# Mutating a minibinder against a bulb-type lectin domain

The surface this binder covers is made of beta strands and the loops between them. It offers hydrophobic and aromatic side chains, exposed backbone and a cluster of charges. The target is a bulb-type lectin domain-containing protein from Spiruromorpha.

Target sequence: SPVVSFAVTAVSLWVVTAASEVYLYAKNGTEPIVGTDCTWIHVKTMLGCTVDKIRASSNGAYVWIFSSTTGRAWARSFVNDSSRSGKSWIETSNDPGVCELAVGCKVIWSLSSSGQLYRLQGLAIGNPAGNYWKPVPIFLKTIAVDRKDRLWGIDMDKRLILQISA

Starting minibinder, 78 residues: MSFRVKASLEAIAVSIMQMSENLPEITNPEFLKIILKILEGLIEQVKKEKKKNPDDEIYKEMEKMLKELKKEVKKKLS

Co-folded model of the target and the binder:
């Protein structure tokens, strides 16, 4: 199946296929094997659920998958240099339904279907899906976060690229 | 592994941003080779979208950015 979404980090490459499969390509950090040090890993997804998008922080610590059709989103737990594939998918609050995610190294933002911006509350290494989404009274068409956790967006009216937070 | 890509305009834009941000830190040759294959797949897809949408200049700009990233990856591999 073709790749429909991917996330490139400093330490990993994550892909989602059109068949809702998740794969990880990452350096094997446990053994310096001569000549080969990266492999493809199939990362199982949730039974009965489909996903078509993936986002990851630039440092590779936070990895999220989501469905553009259901608005459901999940964060990968226990992602670190000892385990780039992590352990499990933890579903974030579905209030709101997620249409876009910007996954930073210390901050995560979402957009609802109306373009309402939200900031994830409770984000921590031990709690990668957070606790709830706090609305920010800004409506945007799309968002992205850079490696310095600056949030950028395009507003609904003027199609301007805006720095929304530092 | 052979990469075929069928990504939306949004997915291509996210990929360009992340590759541009992270490429300076990526030195592993095997990782760079996979990134090169992804870039080749993205360029091919953007060329197809450009033909379908000749009035939309965004695809021309995306192709330019992807080709610049490809050149940078090849330089790191040499």
């Amino acid at each position: 199946s073709p790749v429909v979404s991917f996330a490139v980090t400093a330490v990993s490459l994550w892909v989602v296929t059109a068949a809702s499969e998740v794969y990880l390509y990452a350096k094997n950090g446990t053994e310096p094997i001569v000549g080969t040090d990266c492999t493809w890993i199939h990362v199982k997804t949730m039974l009965g659920c489909t996903v078509d998008k993936i986002r990851a922080s630039s440092n590779g610590a936070y990895v999220w998958i989501f469905s553009s059709t259901t608005g459901r989103a999940w964060a990968r737990s226990f992602v670190n240099d000892s385990s780039r594939s992590g352990k499990s998918w933890i579903e974030t609050s579905n209030d709101p339904g997620v249409c876009e995610l910007a996954v930073g190294c210390k901050v995560i933002w979402s957009l609802s279907s109306s373009g309402q911006l939200y900031r994830l509350q409770g984000l921590a290494i031990g709690n990668p899906a957070g606790n709830y989404w706090k609305p920010v009274p800004i409506f945007l068409k799309t968002i992205a976060v850079d490696r310095k956790d600056r949030l950028w967006g395009i507003d609904m009216d003027k199609r301007l690229i805006l720095q929304i937070s530092a | 592994m052979s990469f075929r890509v069928k990504a939306s305009l949004e997915a291509i834009a996210v990929s360009i941003m992340q590759m541009s941000e992270n490429l300076p830190e990526i030195t592993n040759p095997e990782f760079l080779k996979i990134i090169l294959k992804i870039l080749e797949g993205l360029i091919e897809q953007v060329k197809k979208e450009k033909k379908k949408n000749p009035d939309d200049e965004i695809y021309k700009e995306m192709e330019k950015m992807l080709k610049e990233l490809k050149k940078e990856v090849k330089k790191k591999l040499s």

The binder meets the target with its N-terminal loop and first two helices. Each step mutates the best design so far and is compared with it. Every structure and effect described here is computed, and no binding was measured.

## Step 1: E30S

What happens when a glutamate in binder helix 2 shrinks to serine?

Result: The mutation is predicted to be beneficial and is carried forward. E30 only grazes target Y25 and G35, and serine likewise grazes Y25 and T36. Binder M17 also loses its packing on target V145. The contacts do not explain the gain, though removing a negative charge near target D37 may help.

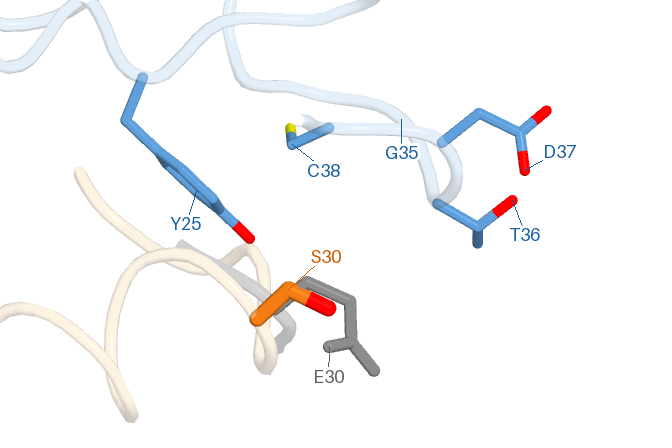
E30S near target Y25, G35, T36 and D37, with the old side chain in gray, the new one in orange and target residues in blue. The close-ups each come from a single predicted structure, whose polar contacts are dashed; the discussion ignores those that don't recur across predictions.

## Step 2: V14K

How does lysine compare with valine at position 14 in helix 1?

Result: Predicted affinity is about the same, so valine stays. V14 packs against target R55. Lysine forms a salt bridge with target E100 and hydrogen bonds to T142 and the I143 backbone, but its positive charge lies close to R55. Attraction and repulsion may cancel.

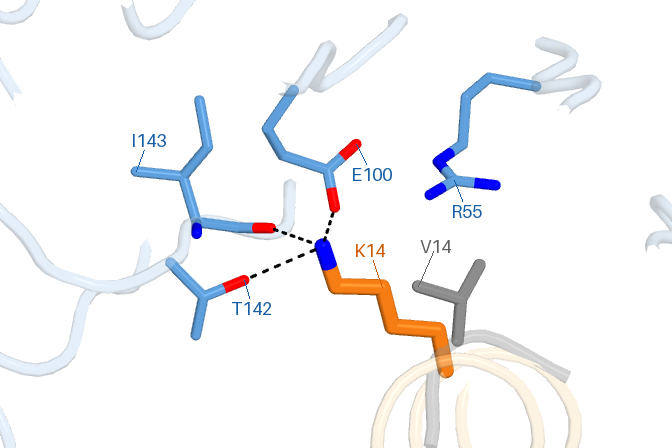
V14K with target R55, E100, T142 and I143.

## Step 3: Q18V

What does valine do in place of glutamine in helix 1?

Result: Predicted affinity decreases sharply, and the mutation is dropped. Q18 packs on target V8 and hydrogen bonds to the backbone of V8 and A56. Valine has no polar side chain to do this and only brushes target A144 and V145. Binder M19 and N22 also lose packing on target V8 and T9, suggesting that the amide helps position the helix.

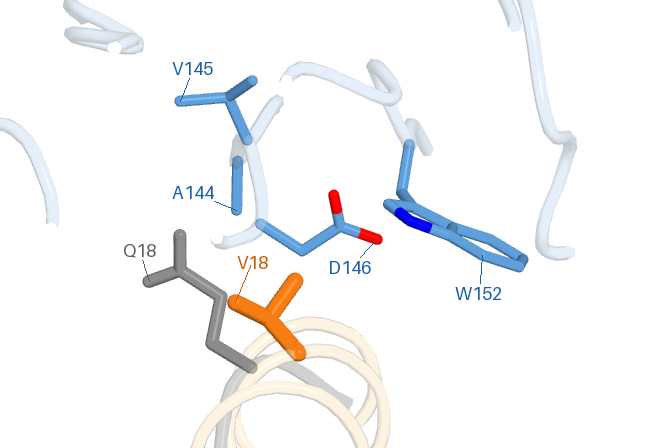
Q18V near target A144, V145, D146 and W152, with the old binder superimposed on the new pose.

## Step 4: K6N

Does swapping lysine for asparagine in the N-terminal loop matter?

Result: The swap is predicted to be neutral and is not kept. Both residues pack on target P2 and make a backbone-to-backbone hydrogen bond with V3, which needs no particular side chain. Binder M1 loses contact with target Y23 and W40 at no apparent cost.

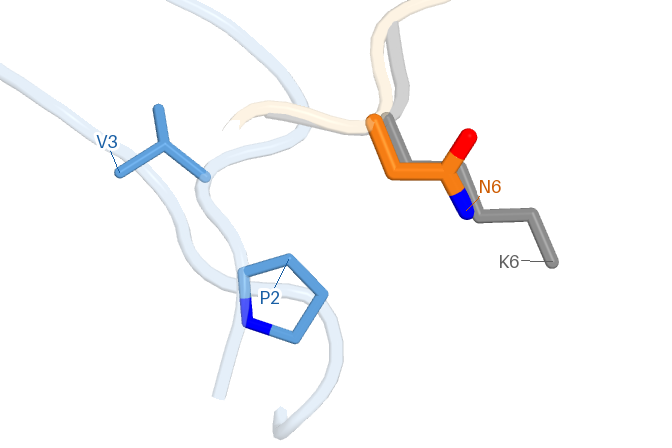
K6N beside target P2 and V3.

## Step 5: E21H+N22Y+I38M

What follows from two aromatic residues in helix 1 and a methionine in helix 2?

Result: The combination is predicted to be strongly deleterious and is discarded. H21 still packs on target D146, without the glutamate's like charge, and M38 still packs on target F6 and L13. Y22 spreads over target V8, S58, D146 and R147 but gives up asparagine's hydrogen bond to the V8 backbone. Binder Q18 loses its hydrogen bonds too. The bulky tyrosine may disrupt this polar anchoring, though no mutation is tested alone.

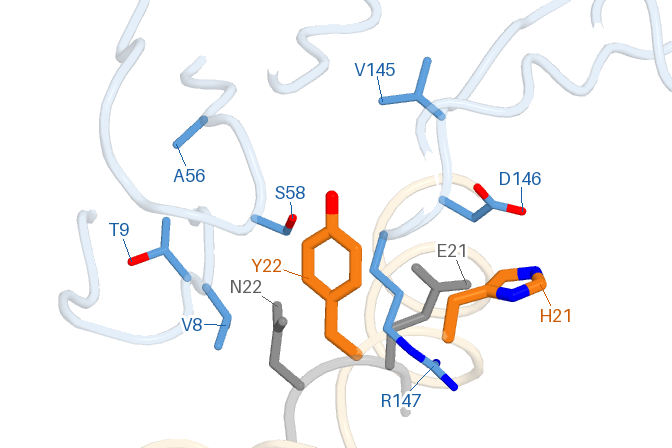
N22Y and E21H with target V8, T9, S58, D146 and R147.

## Step 6: K6V+S15M+N22T

How does the design respond to a valine in the N-terminal loop, with methionine and threonine in helix 1?

Result: Predicted affinity falls steeply, so none of these is kept. Binder V6 retains its backbone bond but leaves target P2, while M15 packs on target F6, which serine only grazed. T22 still touches target T9 but lacks the hydrogen bond to the V8 backbone. That loss is shared with step 5, making it a plausible but unproven cause.

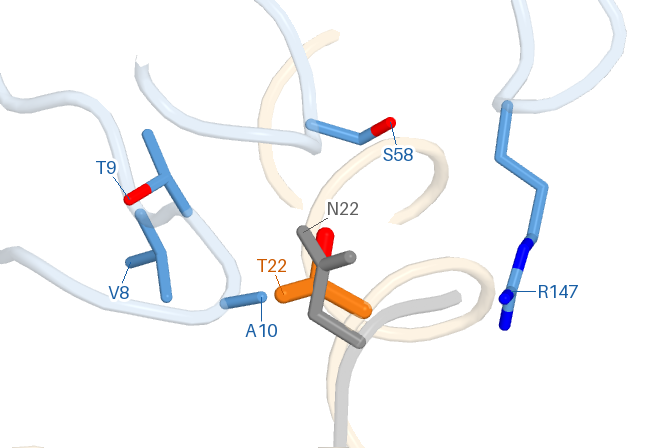
N22T with target V8, T9, A10 and S58.

## Step 7: Q18N+F31L+I34A

What if one side chain in helix 1 and two in helix 2 all get smaller?

Result: Predicted affinity increases greatly, and this becomes the best design so far. N18 keeps an amide hydrogen bond to the target V8 backbone, gives up the one to A56, and packs on target A7 and V8. L31 adds target V11 to the S12 and L13 that phenylalanine covered. A34 keeps target Y25 but no longer reaches L13 or W40.

Elsewhere, binder N22 and S30 gain packing on target V8 and Y25, and binder N28 hydrogen bonds to target D37. Smaller side chains may let the helices settle closer, but the credit belongs to the set.

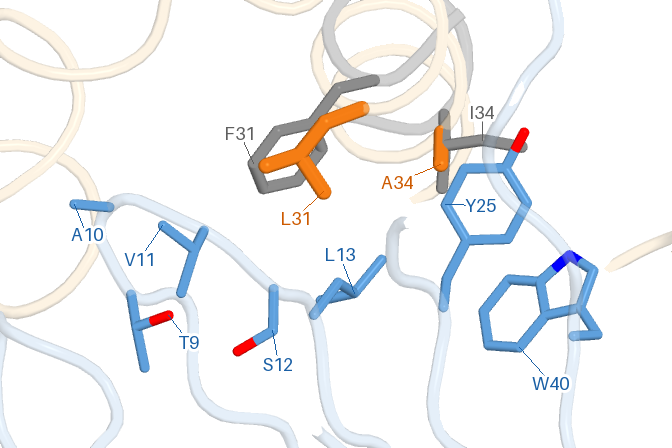
F31L and I34A with target V11, S12, L13, Y25 and W40.

## Step 8: R4E+N18I+L42Q

What comes of a charge reversal in the N-terminal loop, an isoleucine in helix 1 and a glutamine in helix 2?

Result: A large decrease in affinity is predicted, and the set is dropped. E4 loses arginine's packing on target P2 and its backbone bond to V3. I18 has no stable contact where asparagine bonded to target V8. Q42 still packs on target F6, but binder E10 loses its salt bridge to target K53. The loss at position 18 echoes step 3, although the other mutations may contribute.

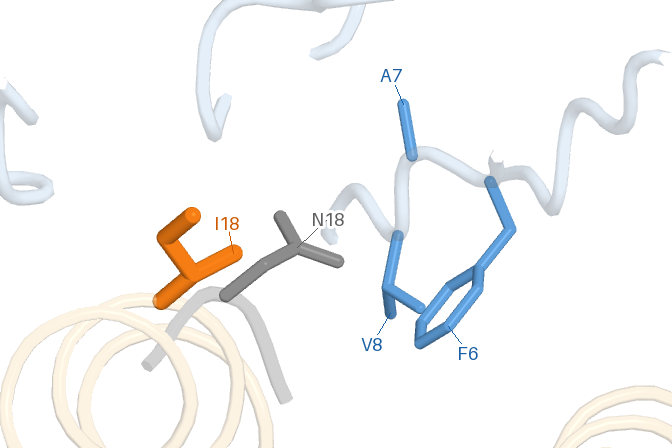
N18I near target F6, A7 and V8.

## Step 9: K6N

How does asparagine at loop position 6 behave in the updated design?

Result: It is again predicted to be neutral, and lysine stays. Packing on target P2 and the backbone bond to V3 both persist. Target F6 gains contact with binder V5 and loses it with S15 and M19.

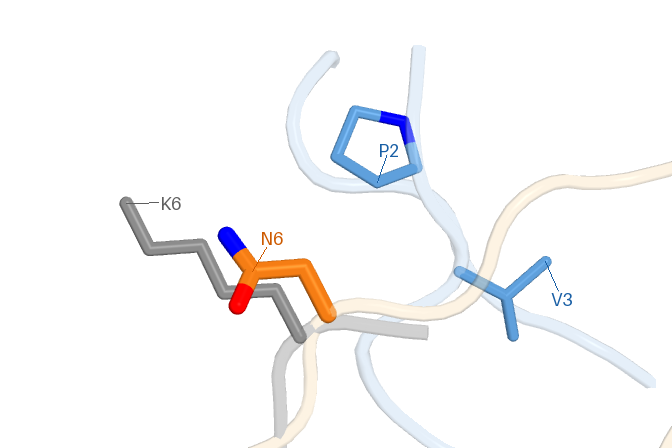
K6N with target P2 and V3.

## Step 10: E10Y

What is the effect of trading a glutamate in helix 1 for tyrosine?

Result: The trade is predicted to be deleterious and is not adopted. E10 forms a salt bridge with target K53, despite lying near the like charge of target E100. Tyrosine packs on and hydrogen bonds to target E100 and T142. These contacts seem not to repay the lost charge pair.

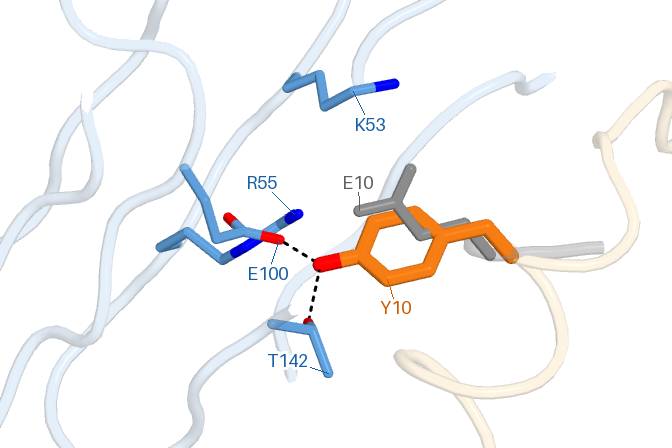
E10Y among target K53, R55, E100 and T142.

## Step 11: A11N+M17R+L42F

How do two polar residues in helix 1 and a phenylalanine in helix 2 fare together?

Result: Predicted affinity hardly moves, so the design is left as it was. A11 only grazes target V4, whereas asparagine hydrogen bonds to its backbone and to target K53. R17, like methionine, just skims the area around target A144, and F42 packs on target F6 as leucine does. Burying a polar group has a cost, which may offset the new bonds.

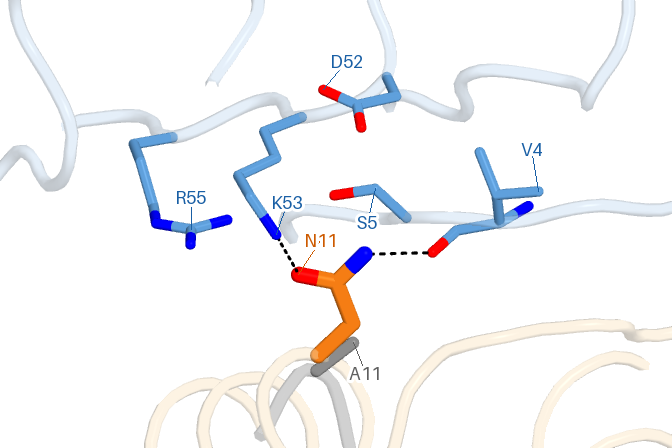
A11N with target V4, S5, K53 and R55.

## Step 12: R4M

What changes when methionine replaces arginine in the N-terminal loop?

Result: The mutation is predicted to be neutral, and arginine remains. Methionine preserves the packing on target P2 and the backbone bond to V3. A positive charge therefore seems unnecessary here.

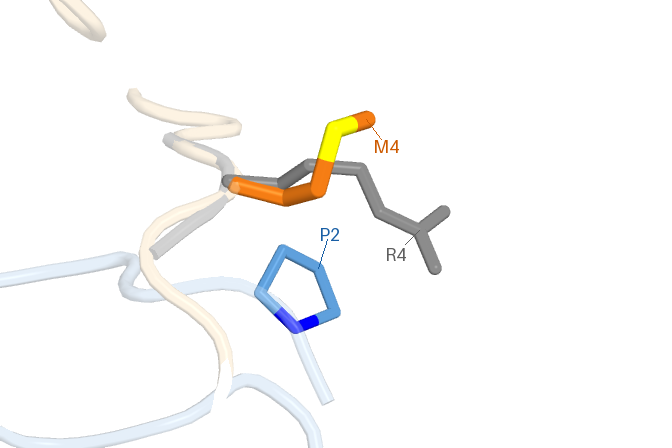
R4M next to target P2.

## Step 13: A7M

What does a longer side chain do at position 7 of the binder's N-terminal loop?

Result: Predicted affinity increases, and the mutation joins the best design so far. Alanine barely reaches target V3 and V4, while methionine packs on V4 and F6. Covering these hydrophobic side chains probably outweighs the loss of binder M19's packing on target V8 and N28's hydrogen bond to target D37.

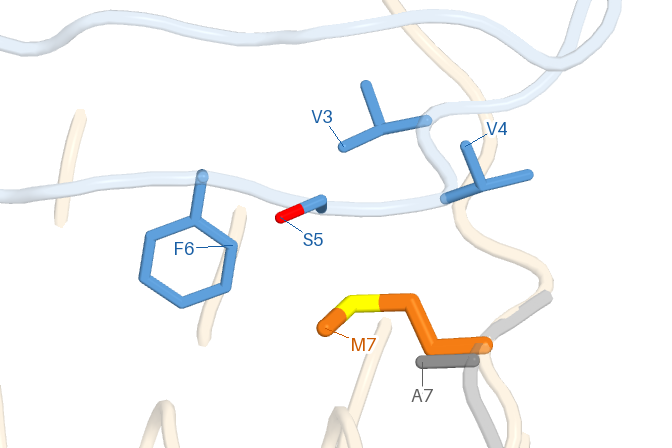
A7M with target V3, V4, S5 and F6.

## Step 14: V5I+K6N+E25D

How do two N-terminal loop mutations combine with a shorter acidic residue in helix 1?

Result: Together they are predicted to be neutral and are set aside. I5 packs on target V3, which valine only brushed, and N6 keeps lysine's contacts. D25 pulls back from target R147, where glutamate packed. Small gains and losses may balance.

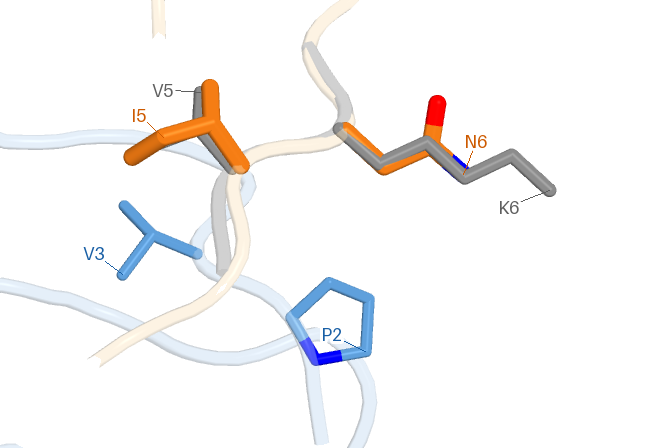
K6N and V5I beside target P2 and V3.

## Step 15: N18F

How does an aromatic ring compare with the amide at position 18 in helix 1?

Result: Phenylalanine is predicted to be highly deleterious, so asparagine stays. The packing on target A7 and V8 and the hydrogen bond to the V8 backbone vanish, and the ring finds no lasting contact. Binder N22 also loses packing on target V8 and T9. As with valine and isoleucine, a nonpolar side chain seems a poor match for this exposed backbone.

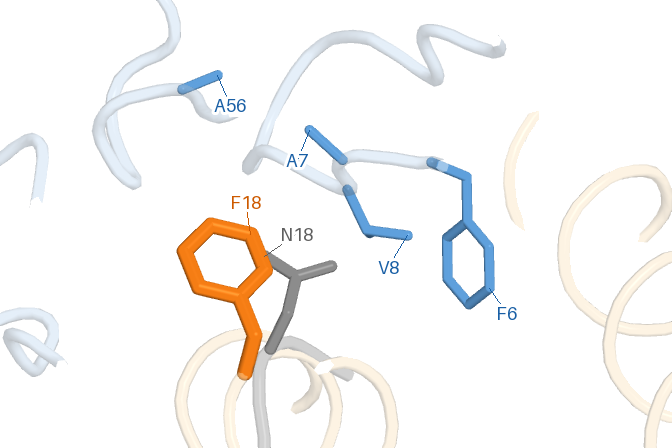
N18F near target F6, A7, V8 and A56.

## Step 16: K64R

Does exchanging lysine for arginine in helix 3 make a difference?

Result: Predicted affinity is essentially unchanged, and the mutation is not kept. The charge is the same, and neither residue makes stable contact with the target.

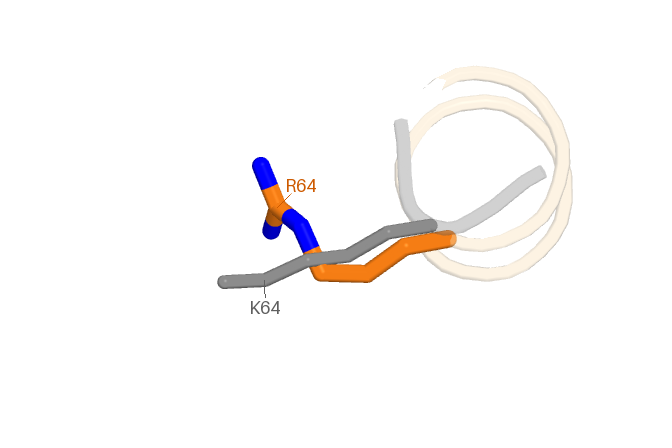
K64R, with no target residue near enough to draw.

## Step 17: I26V

What happens when the isoleucine between helices 1 and 2 is trimmed to valine?

Result: The effect is predicted to be neutral, so isoleucine remains. I26 packs on target T9 and A10, while valine reaches only A10. Binder E25 gains contact with A10 and N22 loses it with T9, which suggests some tolerance along this target loop.

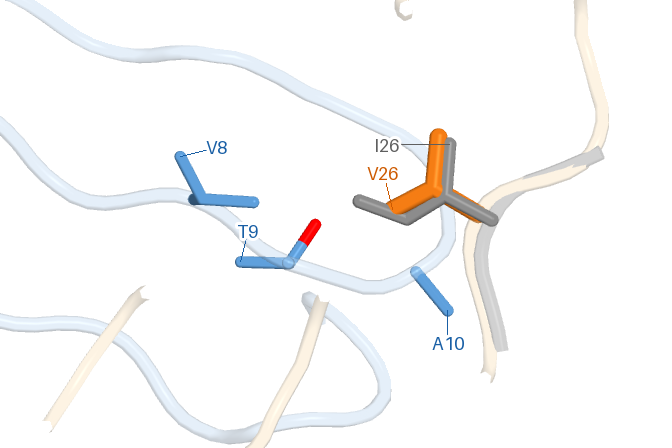
I26V with target V8, T9 and A10.

## Step 18: I38L

How does leucine compare with isoleucine at position 38 in helix 2?

Result: No clear change in affinity is predicted, and isoleucine stays. Both pack on target F6 and L13, and leucine also reaches V3. This hydrophobic patch appears to accept either shape.

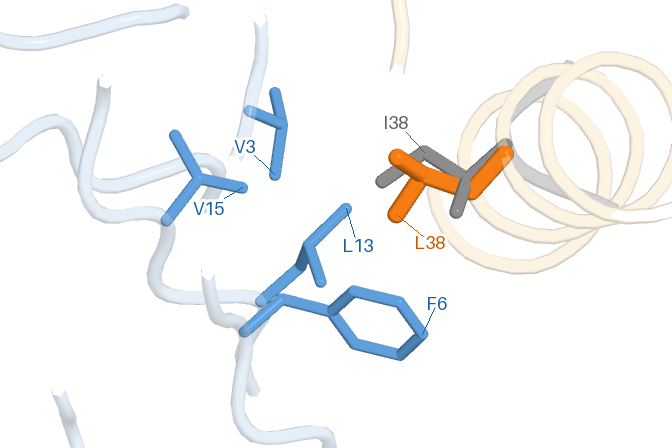
I38L with target V3, F6, L13 and V15.

## The resulting design

The best design overall carries A7M+Q18N+E30S+F31L+I34A. Its predicted affinity is far higher than that of the starting design, and its interface is modelled with confidence.

Final sequence: MSFRVKMSLEAIAVSIMNMSENLPEITNPSLLKAILKILEGLIEQVKKEKKKNPDDEIYKEMEKMLKELKKEVKKKLS

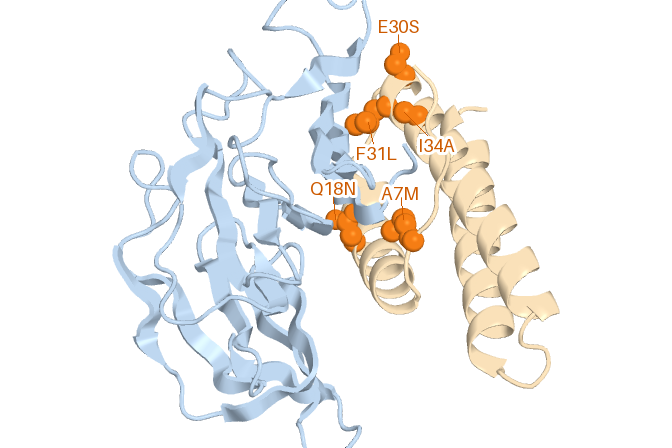
The final complex, with the target in pale blue, the binder in pale orange and the side chains that differ from the start as orange spheres.

## What this target wants from a binder

Most clearly, the predictions favor an amide at binder position 18 that can hydrogen bond to the backbone of target V8. Nonpolar residues there are best avoided. Binder N22 bonds to the same target residue and looks worth keeping, although it was only replaced alongside other mutations. At position 10, glutamate paired with target K53 is preferred to tyrosine.

Around these polar anchors, the predictions favor hydrophobic cover for target V4, F6 and L13, supplied by binder M7, L31, I38 and L42. Near target Y25 they favor small residues: serine at 30, and alanine at 34 as part of a set with N18 and L31.

The binder's N-terminal loop should keep its backbone bonds to target V3, while the side chains at positions 4 and 6 have some freedom. Extra hydrogen bonds or salt bridges do not by themselves raise predicted affinity, and new contacts are a poor trade when they cost the bonds to target V8 or K53.